Scientist: The target is a DUF2922 domain-containing protein from Lactobacillus: MNKVLKLIFNNSKGKTSVITLHNPKSVDADTAKAAMQKIIDANIFDNAEINPYATIVGAKYYETQSTPIFDAE

The starting nanobody is: QVQLQESGGGLVQPGGSLRLSCTASESLSSLIFVGWYRQISGKERELVARIDIGGDRTDYSDSVKGRFTITRDNTKNTVYLQMNSLKRGDTAVYYCNALRLGDDGLRDIWGQGTQVTVSS

The two are predicted to dock like this:
Amino acid sequence: MNKVLKLIFNNSKGKTSVITLHNPKSVDADTAKAAMQKIIDANIFDNAEINPYATIVGAKYYETQSTPIFDAE
Amino acid sequence: QVQLQESGGGLVQPGGSLRLSCTASESLSSLIFVGWYRQISGKERELVARIDIGGDRTDYSDSVKGRFTITRDNTKNTVYLQMNSLKRGDTAVYYCNALRLGDDGLRDIWGQGTQVTVSS
């Protein structure tokens, strides 16, 4: 089971920018939103021409599964 | 608890090179940012280089741009800082830092530090 947490932002040009976390802890919406706001406020890449984390779009868990039909030996 | 282990520090002559390693106790892909700070004696800890593990972006302080390179190896859970053209002013304790999203918000995780000394 592969589960990721996607923190979804718009960059300063209005295009989507995503941080993808593997093996995420369970966080509630308020914790995720506060963390995303802190990332925006810290302006971590502030000397970049485009600010990659300008506004919050949302956060979601994304989970994929593969079920084998057969494996070649 | 995520732990960070630095290695690779030491004594080097001006103009020399060193590569620092920071190995995380869990997958780098579970961290938001991993980077290096340094503390020059008598000064506050300052950012050297940082990599956005999820977004694959890098940032460098102006004092090291063009001389230092941060890279990662996800298979070894390790972030590297290649330091070239070292100057006496680069003498400092270098700390690995990671930013992780915990159940109560963002958390900074710090390594123990590794000494880099640039001296003739």

How does it sit?

Colleague: Every structure and outcome here is computed, with nothing measured experimentally. Numbering runs sequentially along each chain, and residues are the nanobody's unless marked as the target's.

In CDR1, Ser29 forms a backbone-to-backbone hydrogen bond with target His22, while Ile32 and Phe33 cover a hydrophobic patch including target Leu21, Ile39 and Phe45. CDR2 gathers around target Phe45, with Asp52 hydrogen-bonded to target Tyr53. In CDR3, Leu101 and Leu106 make nonpolar contacts, and Arg100 sits near the like-charged target Lys25.

Scientist: This design is our template until something beats it. Is predicted binding preserved, improved or reduced following S29T/L101A?

Colleague: Reduced, with no reliable pose. Alanine probably cannot fill Leu101's place against target Leu21 and Val27, though threonine may also disturb the contact with target His22.

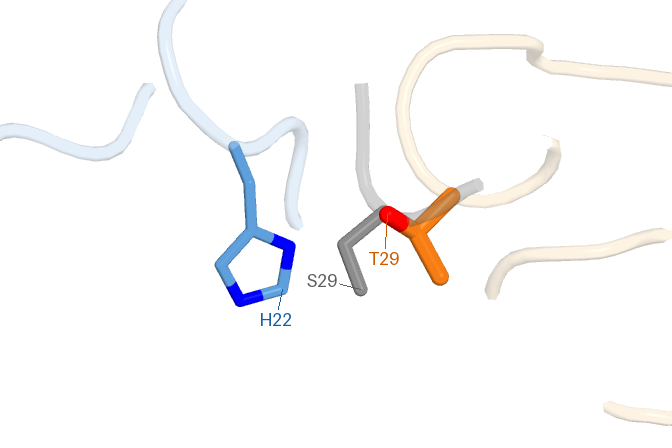
S29T beside target His22, with the old side chain gray, the new one orange and target residues blue. These views use one predicted model apiece and draw its polar contacts as dashes; a bond that most other predictions lack is treated as absent in the text.

Scientist: Is S29L/D103E predicted to be better, worse or the same?

Colleague: Better, so it becomes the template. Leu29 keeps the backbone bond to target His22, and Glu103, like the aspartate, only grazes target Lys25 and its neighbours. These unchanged contacts don't explain the gain.

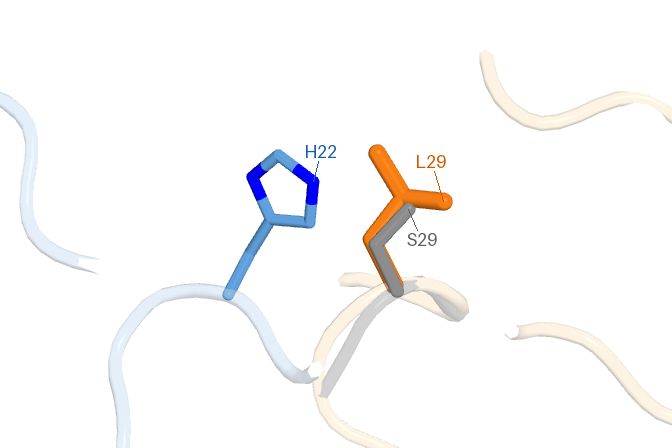
S29L beside target His22.

Scientist: Is I32S/G105S predicted to be the better binder?

Colleague: No, far worse, without a dependable pose. Ile32 rests on target Leu21 and Ile39, which a small polar serine would cover poorly. Gly105 only brushes target Thr31, but replacing it could restrict the loop.

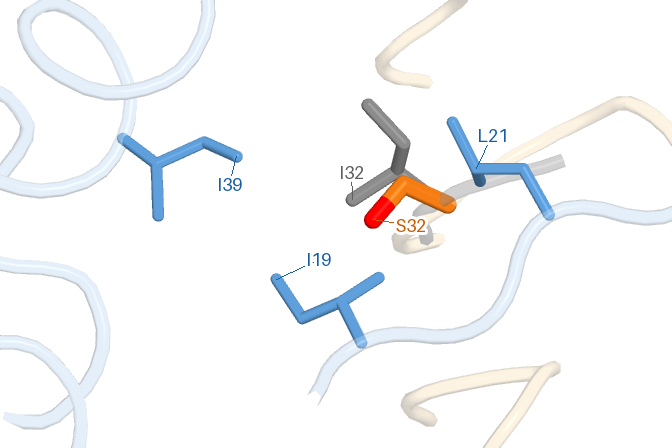
I32S with target Ile19, Leu21 and Ile39.

Scientist: Tighter or looser predicted binding after L29R/G54R?

Colleague: Neither, really. Arg29 retains the bond to target His22, which needs only its backbone. Arg54 adds faint contact with target Ser17 and Val18, while Asp52 loses its hydrogen bond to target Tyr53. The template stays.

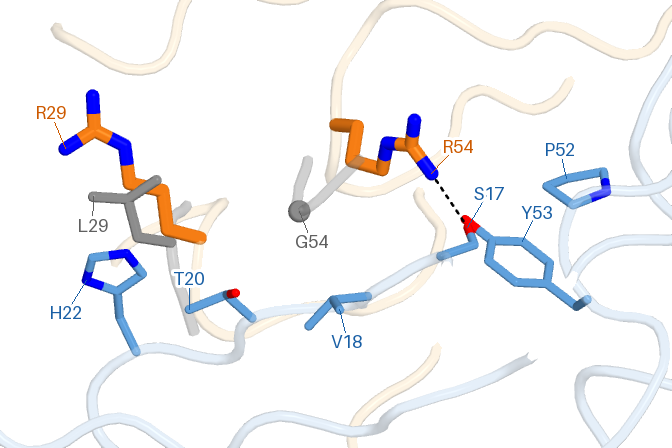
L29R/G54R with target Ser17, Val18, Thr20, His22, Pro52 and Tyr53.

Scientist: What does L29M/L31W do to predicted binding?

Colleague: Reduces it, for reasons the contacts don't reveal. Met29 still holds target His22, Trp31 skims target Leu21 as leucine does, and Phe33 even gains contact with target Ile19 and Tyr53.

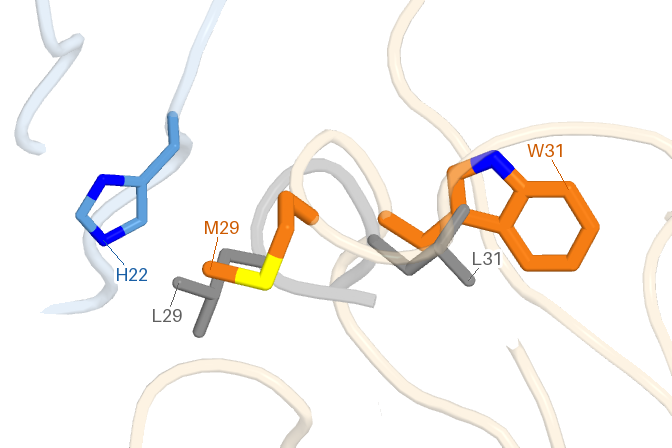
L29M/L31W near target His22.

Scientist: Is L29V/L101P modelled as better, worse or the same?

Colleague: Far worse, and its placement is uncertain. Proline removes the leucine lying against target Leu21 and Val27 and constrains the backbone. Both trials replacing Leu101 lose the pose, suggesting it matters, although both also alter position 29.

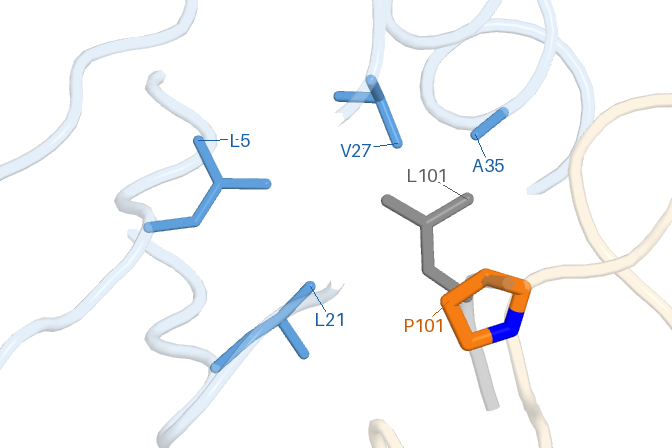
L101P with target Leu5, Leu21, Val27 and Ala35.

Scientist: Does L29H/D104S make a better predicted binder?

Colleague: No, a comparable one, so it isn't kept. His29 meets target His22 as leucine does, Ser104 stays marginal at target Thr31, and Asp52 gains contact with target Tyr53. Position 29 apparently needn't be hydrophobic.

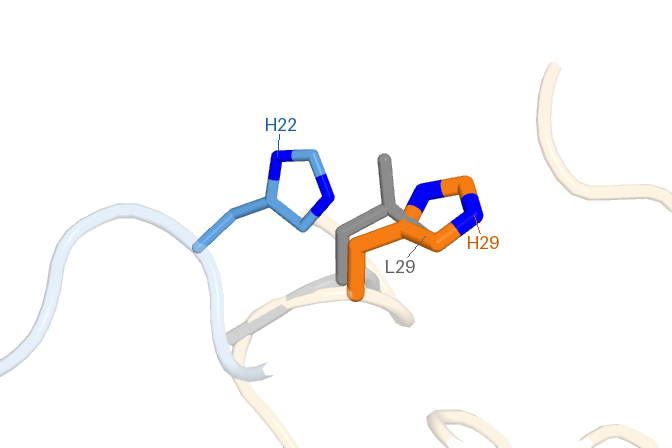
L29H beside target His22.

Scientist: Is binding expected to tighten or loosen with L29D/E103D?

Colleague: Loosen. The backbone bond to target His22 survives, and position 103 still grazes target Lys25. Aspartate at 29 or the shorter acid at 103 could be responsible; the contacts cannot say.

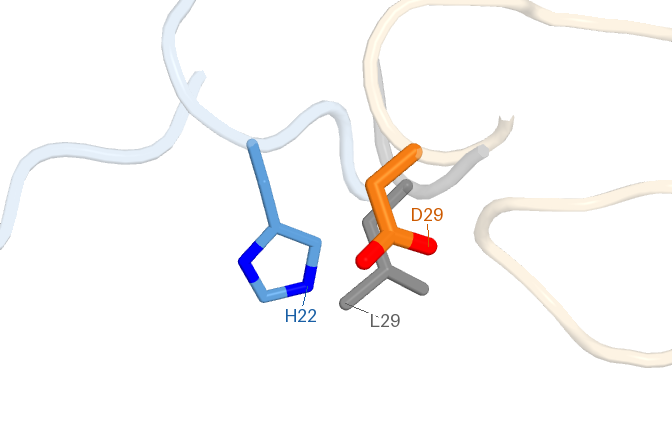
L29D beside target His22.

Scientist: Does G55I/G102K preserve, improve or reduce predicted binding?

Colleague: It improves it and becomes the template. Ile55 reaches target Pro52, where glycine has no steady contact, plausibly burying more nonpolar surface. Lys102 remains peripheral, but Glu103 settles against target Lys25, Arg100 hydrogen-bonds to the backbone of target Asn23, and Asp52 leans on target Tyr53. Either substitution could contribute.

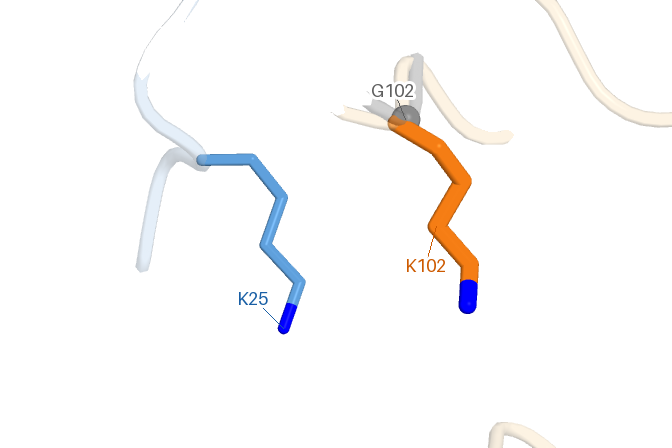
G102K near target Lys25.

Scientist: Better, worse or the same for G54S/R107H, by prediction?

Colleague: Far better, and both carry forward. Unlike glycine, Ser54 nestles against target Ile19 and hydrogen-bonds to the backbone of target Thr20. Ile32 also gains target Ile19. Position 107 has no steady contact either way, so serine anchoring this strand is the likelier explanation, though it isn't tested alone.

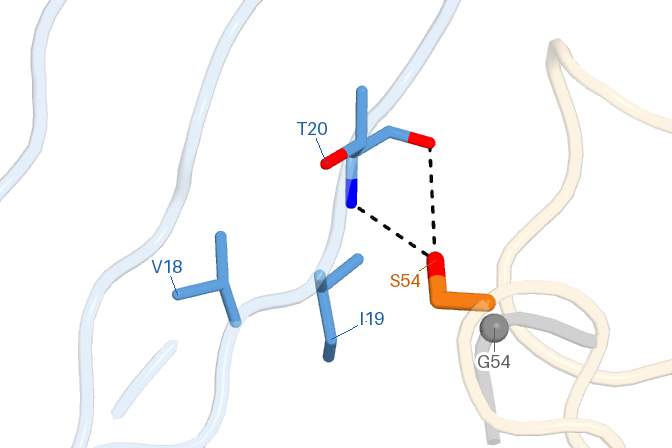
G54S with target Val18, Ile19 and Thr20.

Scientist: Is L29D/L31I expected to bind better?

Colleague: No, far worse. Asp29 touches target His22 but loses the backbone bond, and Ile55 leaves target Pro52. New contacts, from Phe33 to target Ile39 and Arg50 to the backbone of target Ala42, apparently don't compensate. Aspartate keeps that bond in its earlier trial, so Ile31, though hardly touching target Leu21, may help shift the loop.

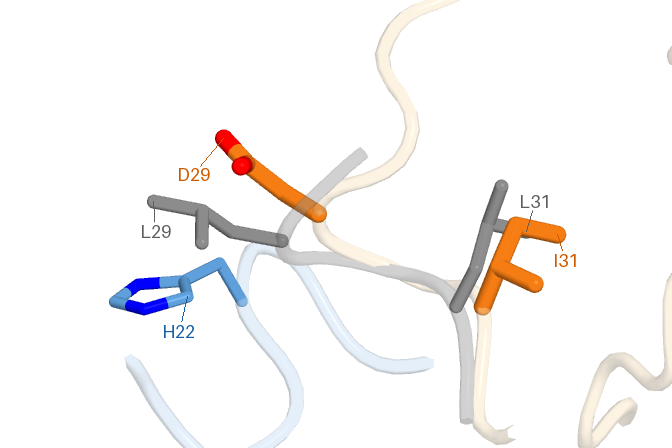
L29D/L31I near target His22.

Scientist: Tighter or looser in the model after R50I/R57L?

Colleague: Tighter, giving a new template. Arg50 only skims target Ile44 and Phe45, whereas isoleucine fits against both. Leu57 trades arginine's hydrogen bond to the backbone of target Ile50 for contact with target Phe45 and Pro52. Phe33 and Asp52 also close on target Phe45. This greasy patch seems to prefer hydrocarbon to charged arginines.

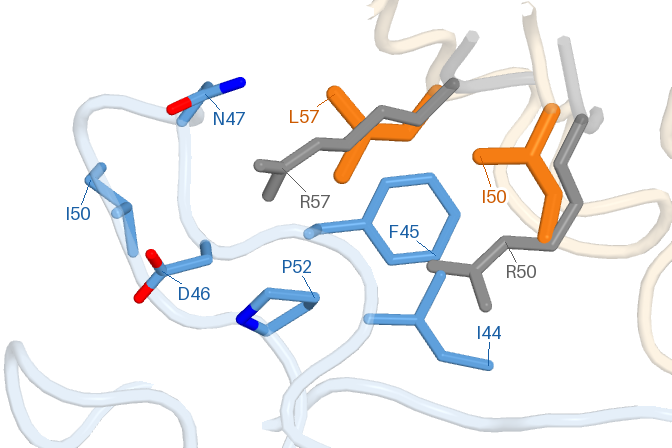
R50I/R57L with target Ile44, Phe45, Asp46, Asn47, Ile50 and Pro52.

Scientist: Is computed binding preserved, improved or reduced by L57F/D104L?

Colleague: Reduced. Phe57 meets the same target Phe45 and Pro52, and Leu104 still only brushes target Thr31. The ring may fit less well, or the leucine may sit exposed, but the contacts don't settle it.

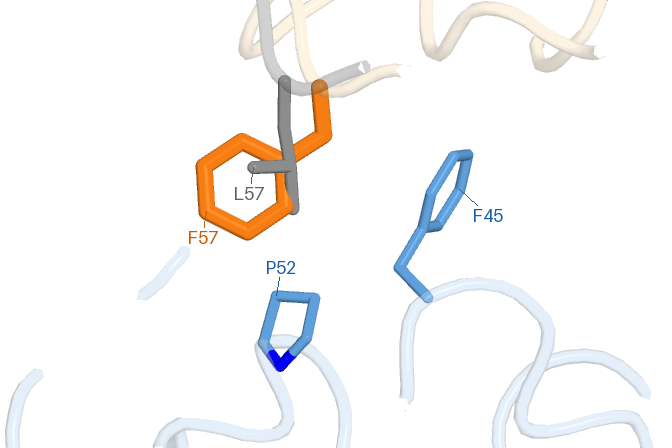
L57F with target Phe45 and Pro52.

Scientist: How is S54T/L106Q predicted to compare with the template?

Colleague: Worse. Thr54 keeps the hydrogen bond and adds contact with target Thr20. Gln106 still lies against target Ala35 and Lys38, but its amide may suit that helix surface less than leucine does. Threonine's extra methyl could also be a cost.

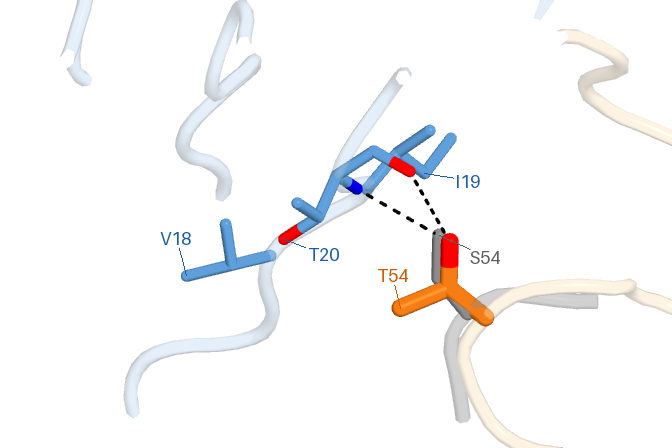
S54T with target Val18, Ile19 and Thr20.

Scientist: Is I32Y/D104N the better predicted binder?

Colleague: No, far worse, with no trustworthy pose. Tyrosine is probably too bulky for Ile32's place among target Ile19, Leu21 and Ile39. Asparagine is a mild change at a peripheral position, so suspicion falls on 32, where the serine variant also loses its pose.

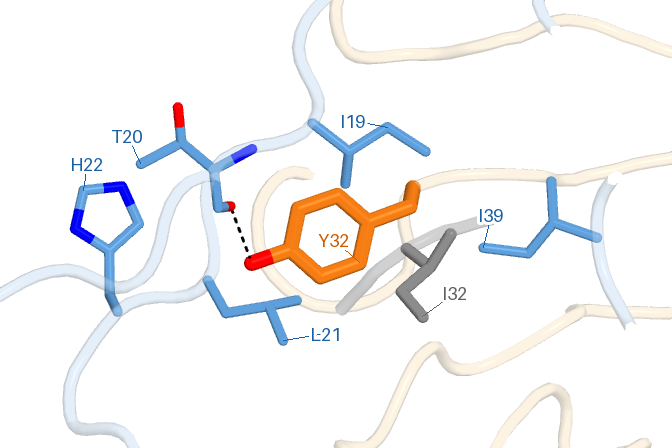
I32Y with target Ile19, Thr20, Leu21, His22 and Ile39.

Scientist: Does D52S/S54F tighten or loosen modelled binding?

Colleague: It loosens it greatly. Phe54 spreads across target Ile19, Thr20 and Leu21 but gives up the hydrogen bond to that strand's backbone. Ser52 still hydrogen-bonds to target Tyr53 but no longer rests against it. Added bulk seemingly cannot repay those losses.

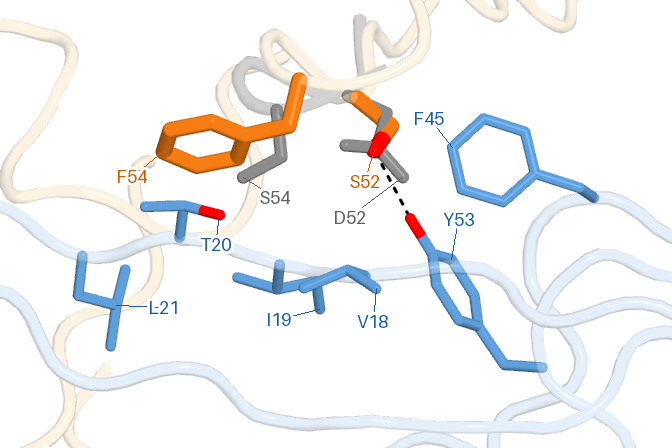
D52S/S54F with target Val18, Ile19, Thr20, Leu21, Phe45 and Tyr53.

Scientist: Is predicted binding preserved, improved or reduced following L29V/F33L?

Colleague: Reduced. Phe33 spans target Ile39, Ile44, Phe45 and Tyr53, while leucine reaches only target Phe45, which is the likely cost. Val29 retains the bond to target His22, and Ser30 adds one to that residue's backbone.

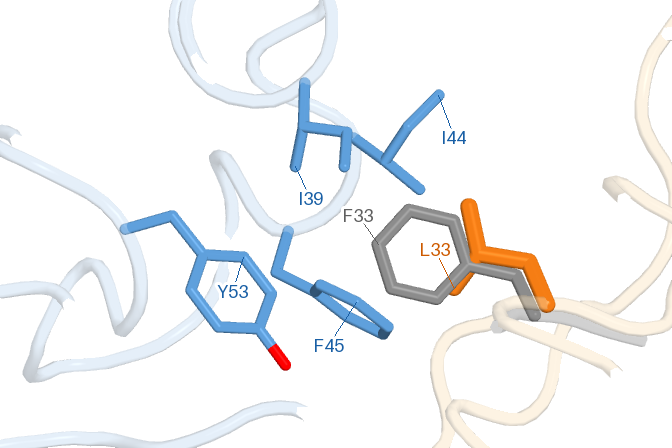
F33L with target Ile39, Ile44, Phe45 and Tyr53.

Scientist: Which design is best overall?

Colleague: The one carrying S29L/R50I/G54S/G55I/R57L/G102K/D103E/R107H. It is predicted to bind far better than the start, with a confidently modelled interface.

Its sequence is: QVQLQESGGGLVQPGGSLRLSCTASESLLSLIFVGWYRQISGKERELVAIIDISIDLTDYSDSVKGRFTITRDNTKNTVYLQMNSLKRGDTAVYYCNALRLKEDGLHDIWGQGTQVTVSS

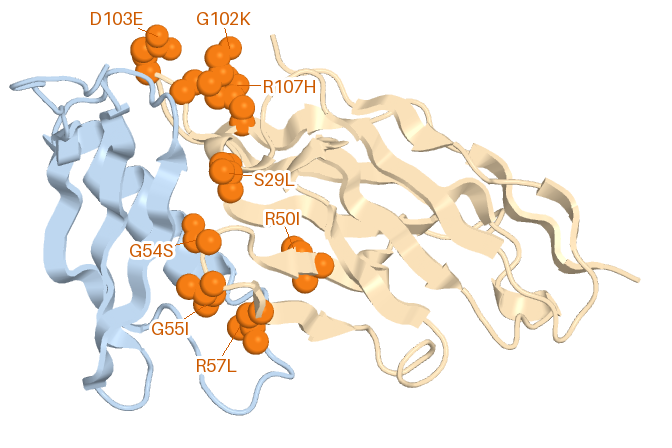
The whole final complex, with the target pale blue, the binder pale orange and side chains differing from the start as orange spheres.

Scientist: What does this target want from a binder?

Colleague: The predictions favor a well-fitted hydrophobic core, though paired substitutions leave individual credit uncertain. That means Ile32 and aromatic Phe33 over the patch around target Ile39, aliphatic side chains at 50, 55 and 57 around target Ile44, Phe45 and Pro52, and leucines at 101 and 106 against target Leu21, Val27 and Ala35.

Around that core they favor hydrogen bonds: a small serine at 54 to the backbone of target Thr20, Asp52 to target Tyr53, and the backbone of 29 to target His22. Leucine serves at 29, with arginine and histidine apparently tolerated.

They disfavor shrinking or enlarging Ile32, replacing Leu101, losing the ring at 33, and putting aspartate at 29, phenylalanine at 54 or 57, or glutamine at 106.